Student: What surface does this minibinder cover on D,D-heptose 1,7-bisphosphate phosphatase from Candidatus Sysuiplasma superficiale?

The target: MAGRYNRSTERSGGRRRSAGPNGRIAAFIDRDNTIIEDCPYCKSRDQVRLLKGAAAGIRKLNLNGILAIVLTNQSGIGRGYFTLEQMQEVNDEMRRQLGLEGAAIDAIYFCPHRPEDMCSCRKPATGLIETARRDFNTTDEFVIGDREEIDGEMARRASLKYGIVGSKTLLDIVDEMLVLYRKDR

The starting binder: SEKLEQFIFQAQAFFKELKEFRRALRKLRDALGDSEKAVKAAAKVKGSLESVREDYRNLRKAYRDFLEQ

Folding the sequences together gives this model.
Amino acid sequence: MAGRYNRSTERSGGRRRSAGPNGRIAAFIDRDNTIIEDCPYCKSRDQVRLLKGAAAGIRKLNLNGILAIVLTNQSGIGRGYFTLEQMQEVNDEMRRQLGLEGAAIDAIYFCPHRPEDMCSCRKPATGLIETARRDFNTTDEFVIGDREEIDGEMARRASLKYGIVGSKTLLDIVDEMLVLYRKDR
Amino acid sequence: SEKLEQFIFQAQAFFKELKEFRRALRKLRDALGDSEKAVKAAAKVKGSLESVREDYRNLRKAYRDFLEQ
Repeated sequence: MAGRYNRSTERSGGRRRSAGPNGRIAAFIDRDNTIIEDCPYCKSRDQVRLLKGAAAGIRKLNLNGILAIVLTNQSGIGRGYFTLEQMQEVNDEMRRQLGLEGAAIDAIYFCPHRPEDMCSCRKPATGLIETARRDFNTTDEFVIGDREEIDGEMARRASLKYGIVGSKTLLDIVDEMLVLYRKDR
Repeated sequence: SEKLEQFIFQAQAFFKELKEFRRALRKLRDALGDSEKAVKAAAKVKGSLESVREDYRNLRKAYRDFLEQ
């Protein structure tokens, strides 16, 4: 059962704001090798390092009223390599470092499963997107990740635009997406 | 060193996933003759192979990082 939900309750004490009839735009962003340096089975604050352009890209999403929502596969939980609490410590440190640069994540959703568990939430499956859509009542979204066969495939299954980091930073992808939205208006 | 410890950890994870893959193959073999069980077991083998591939990627990276430090 744990594998079908993977959302953060970061808004302690408050309720999630409902969007109006038109909803909101969201960026669905991978964590590992997209926001923070690749850290296989990362379980400690000391292992967290932001990638160049990650904070600037997320800050630009914030300034443009675009939700910054993390969707991450965390199979280390299902494999027993680290606990939910250890994953949360990594996420908290990522948020702390982003915050020092004026950037904020609106929510974090994760899949704790191994590939062989055949769940509906492990990317490239779209279950994390579906959960975030319900929670935020989004009406338009795009995907940013580092792996074409995972993040790109998830985006294609959901009929979403996407960008892949590598030679381009997260900021570069955000800038490209903002151009597309201006042209569509 | 931190890079050596990470390499050793990734090697251990890789061998653990190889053991799980072998177990998945045995379950597929044992499910031959029951089409519903065989389909489920084959999907498990496919998922386990993905886990082995990911851990091999991680192991190669950890080894490279260790050598280049």

Tutor: Two binder helices lie across loops and helical segments, meeting the target's tyrosines Y41 and Y81, prolines P40 and P115, and charged residues including D38, R79, E116 and R147. Every structure and binding outcome here is computed, not measured.

Student: Is the binder's E50->I variant stronger or weaker than the starting sequence?

Tutor: Stronger, by prediction, so it becomes the parent sequence. In helix 2, isoleucine gives up glutamate's salt bridge to the target's R122 but still rests against P115. A nonpolar side chain probably suits that proline ring better.

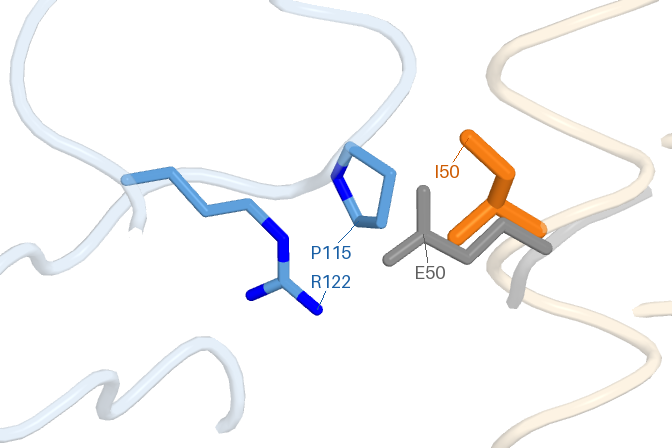
E50->I near the target's P115 and R122, with the old side chain gray, the new one orange and target residues blue. These views use one predicted model apiece and draw its polar contacts as dashes; some don't hold up in repeat predictions, and the text doesn't count them.

Student: After Q10->H, does the binder attach better?

Tutor: Yes, it is predicted to, and the mutation stays. In helix 1, glutamine's hydrogen bond to the target's P40 backbone gives way to histidine lying against P40 and Y41. Ring-to-ring contact may explain the gain.

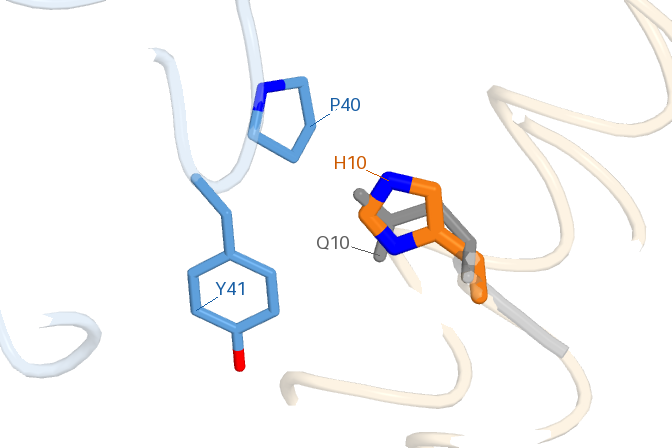
Q10->H beside the target's P40 and Y41.

Student: Does the S51->A variant hold on more tightly?

Tutor: Seemingly not; its modelled grip loosens sharply. Alanine still touches the target's P115, but lacks the hydroxyl that hydrogen-bonds to R79 and E116. Those bonds likely anchor helix 2, so serine stays.

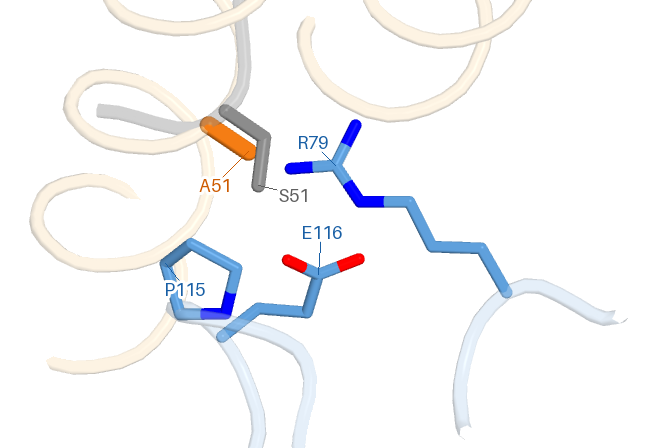
S51->A with the target's R79, P115 and E116.

Student: Is binding lower or higher after D55->W?

Tutor: Much lower, the predictions say. Aspartate in helix 2 hydrogen-bonds to the target's Y41 and pairs with R79. Tryptophan loses both and leans on Y81, apparently a poor exchange.

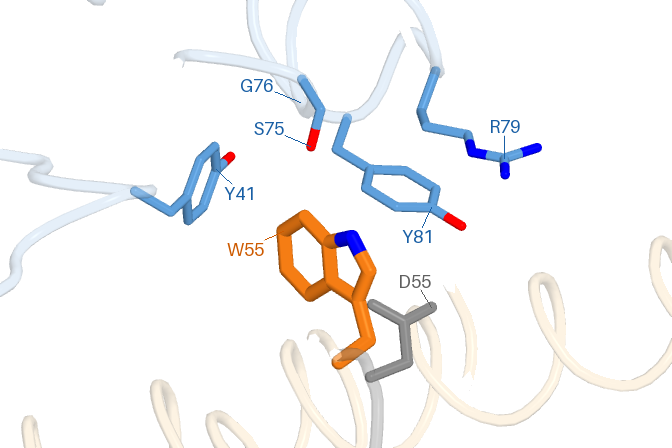
D55->W among the target's Y41, R79 and Y81.

Student: How would binding shift with R57->L?

Tutor: It would likely weaken greatly. This helix 2 arginine forms a salt bridge with the target's D38 and lies along R147, despite their like charges. Leucine, shorter and neutral, finds no lasting partner, and the binder's E54 also loses its bridge to R147.

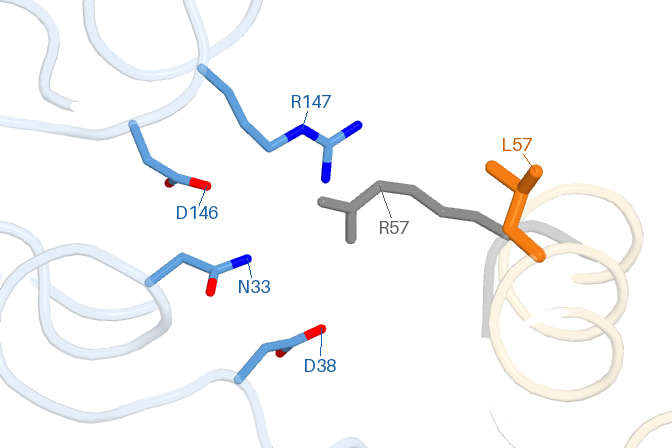
R57->L near the target's D38, D146 and R147.

Student: Is K16->I/K44->F stronger or weaker than the parent sequence?

Tutor: Far weaker, as computed. In the parent sequence, K16 in helix 1 only grazes the target's R79 and Y81, while K44 in helix 2 hydrogen-bonds to E116's backbone. The variant cannot be placed reliably, so contacts cannot explain the drop.

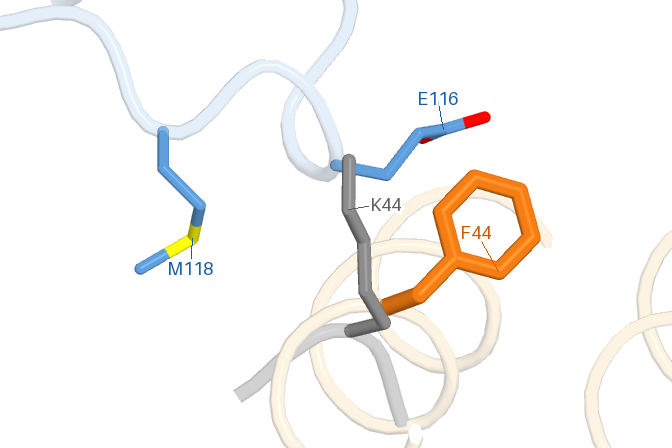
K44->F near the target's E116 and M118.

Student: Does the binder attach better after F9->W/N58->Q?

Tutor: No, it is expected to attach far less well. F9 in helix 1 sits against the target's Y41 and Y81, and N58 in helix 2 against P40. Both replacements are larger, but the variant's position is too uncertain to establish crowding or blame either.

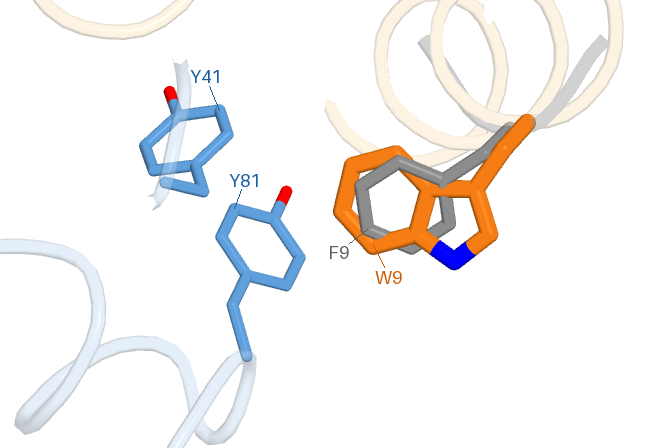
F9->W beside the target's Y41 and Y81.

Student: Does I50->T hold on more tightly?

Tutor: Seemingly not; the predicted grip loosens. Threonine still meets the target's P115, but is smaller and more polar, which fits a preference for nonpolar surface here. Elsewhere, the binder's E54 gains a bridge to R122 while R57 loses its bridge to D38.

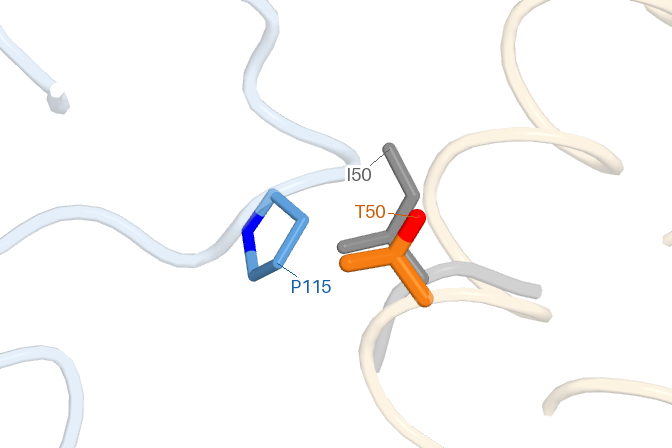
I50->T against the target's P115.

Student: Is binding lower or higher after S48->Y/R57->Y?

Tutor: Much lower in the model. In helix 2, Y48 presses on the target's E116, which serine only brushes. Y57 keeps contact with R147 but loses the D38 bridge. That echoes the leucine round, though either mutation could contribute.

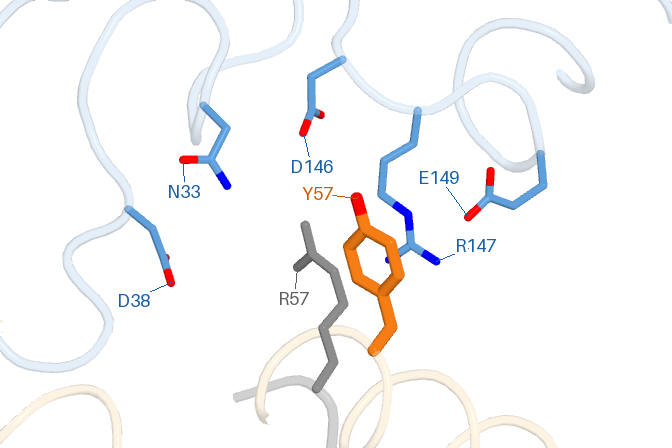
R57->Y near the target's D38, D146 and R147.

Student: How would binding shift with D55->E?

Tutor: It would probably strengthen, and this becomes the parent sequence. Glutamate keeps the hydrogen bond to the target's Y41 and the bridge to R79, and also nestles against Y41. Its extra carbon seems to add contact while preserving the acid that tryptophan lacks.

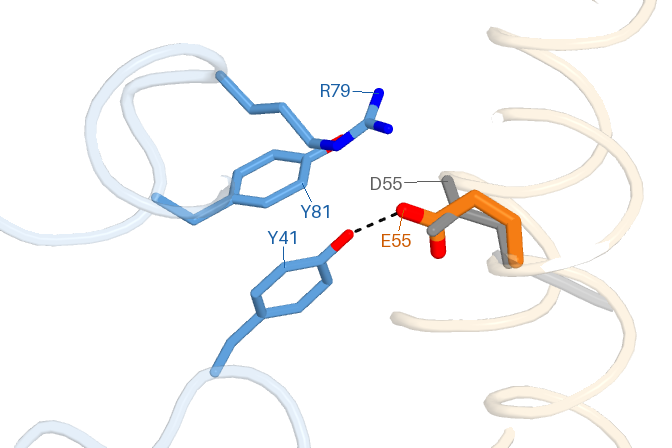
D55->E with the target's Y41, R79 and Y81.

Student: Is the F9->H/E55->M variant stronger or weaker?

Tutor: Far weaker, by prediction. H9 retains phenylalanine's contact with the target's Y41 but loses Y81. Uncharged M55 gives up the Y41 hydrogen bond and R79 bridge, merely skimming the site. Either loss could matter.

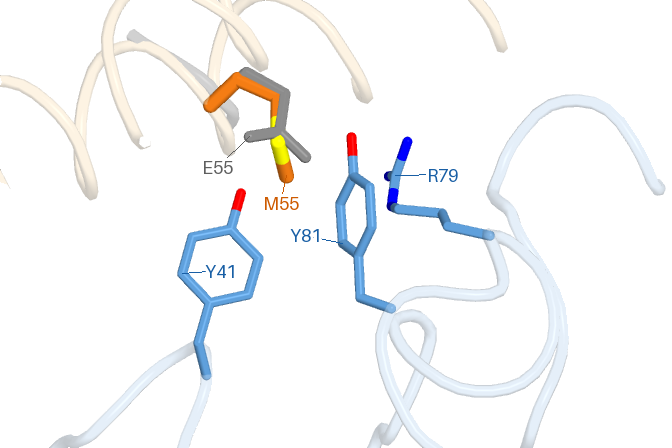
E55->M near the target's Y41, R79 and Y81.

Student: After E54->L, does the binder attach better?

Tutor: No, it is modelled to attach less well. This helix 2 glutamate pairs with the target's R147, whereas leucine only brushes R79, P115, R122 and R147. So many arginines probably favor an acid.

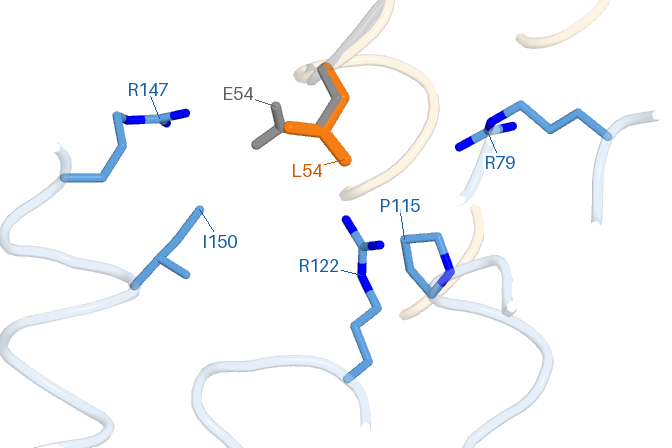
E54->L among the target's R79, P115, R122 and R147.

Student: Does K44->V/S48->Y hold on more tightly?

Tutor: Seemingly not; its computed grip loosens. Valine loses lysine's hydrogen bond to the target's E116 backbone and most of its contact with M118. Y48 again meets E116, but the two effects cannot be separated.

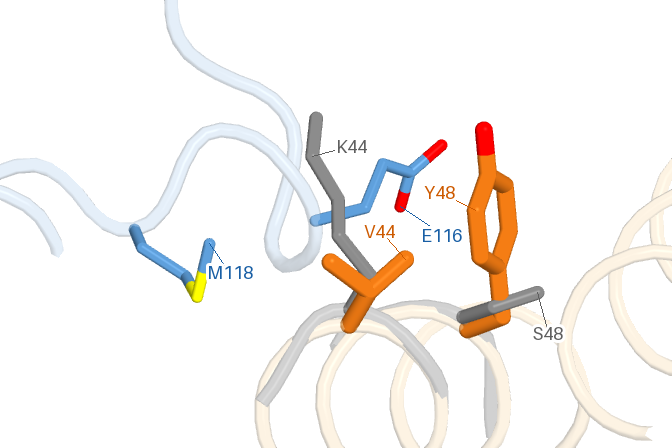
K44->V/S48->Y beside the target's E116 and M118.

Student: Is binding lower or higher after K16->F/K44->Y?

Tutor: Predicted binding is much lower. F16 loses lysine's faint contacts with the target's R79 and Y81. Y44 rests on E116 but loses the backbone bond and M118, while the binder's E54 switches from R147 to R122. K44 may matter, though it is never changed alone.

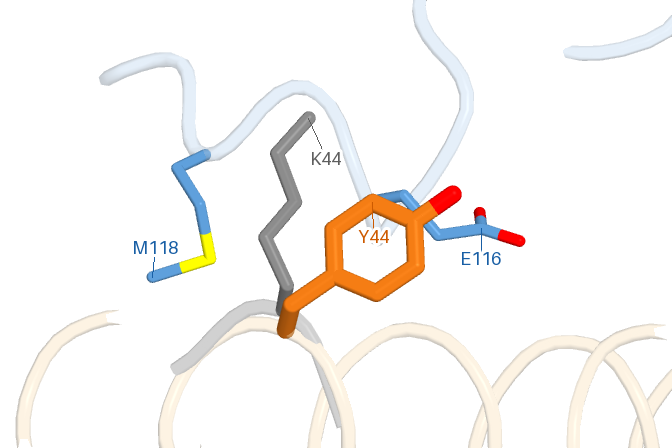
K44->Y near the target's E116 and M118.

Student: How would binding shift with E17->S/K40->Y?

Tutor: It would probably strengthen, and both mutations stay. In helix 1, S17 drops glutamate's bridge to the target's R79 but also its closeness to the like-charged E116. In helix 2, Y40 settles against M118, where lysine has no stable contact. Less repulsion, added nonpolar contact or both could be responsible.

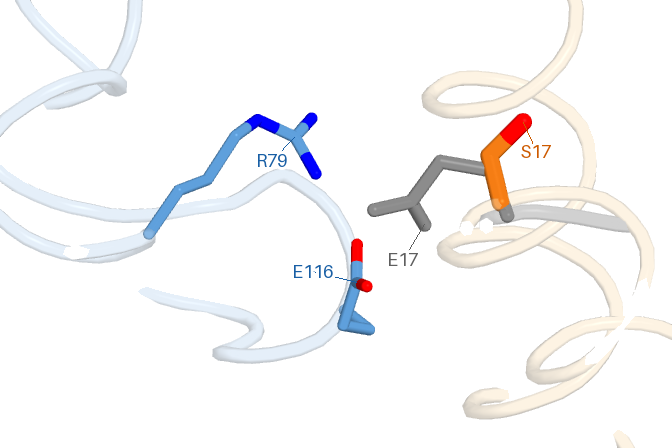
E17->S near the target's R79 and E116.

Student: Which design is best overall?

Tutor: The one carrying Q10->H/E17->S/K40->Y/E50->I/D55->E, predicted to bind far better than the start, with a confidently modelled interface.

Its sequence: SEKLEQFIFHAQAFFKSLKEFRRALRKLRDALGDSEKAVYAAAKVKGSLISVREEYRNLRKAYRDFLEQ

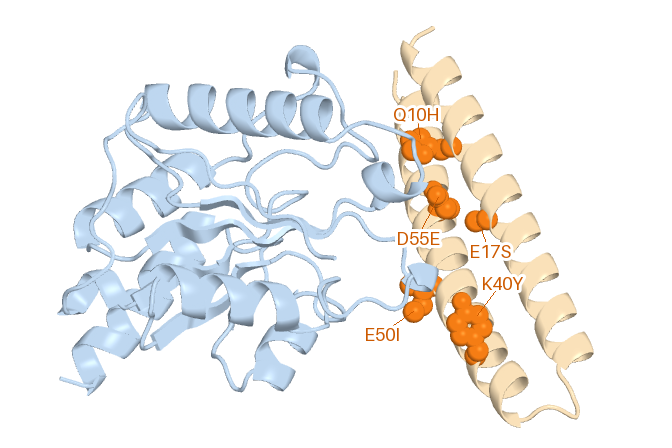
The whole final complex, with the target pale blue, the binder pale orange and side chains that differ from the start as orange spheres.

Student: What does this target want from a binder?

Tutor: The predictions favor a polar core on binder helix 2: a hydroxyl at 51 for the target's R79 and E116, an acid at 54 for R147, glutamate at 55 for Y41 and R79, and arginine at 57 for D38 and, in the best design, D146. Around it, they favor nonpolar isoleucine at 50 against P115 and histidine's ring at 10 against P40 and Y41.

Paired mutations give more tentative support to F9 against the target's tyrosines, K44 at E116's backbone, and Y40 against M118 together with a neutral residue at 17. Above all, the predictions argue against trading the core's hydrogen bonds and salt bridges for hydrophobic side chains, small or large.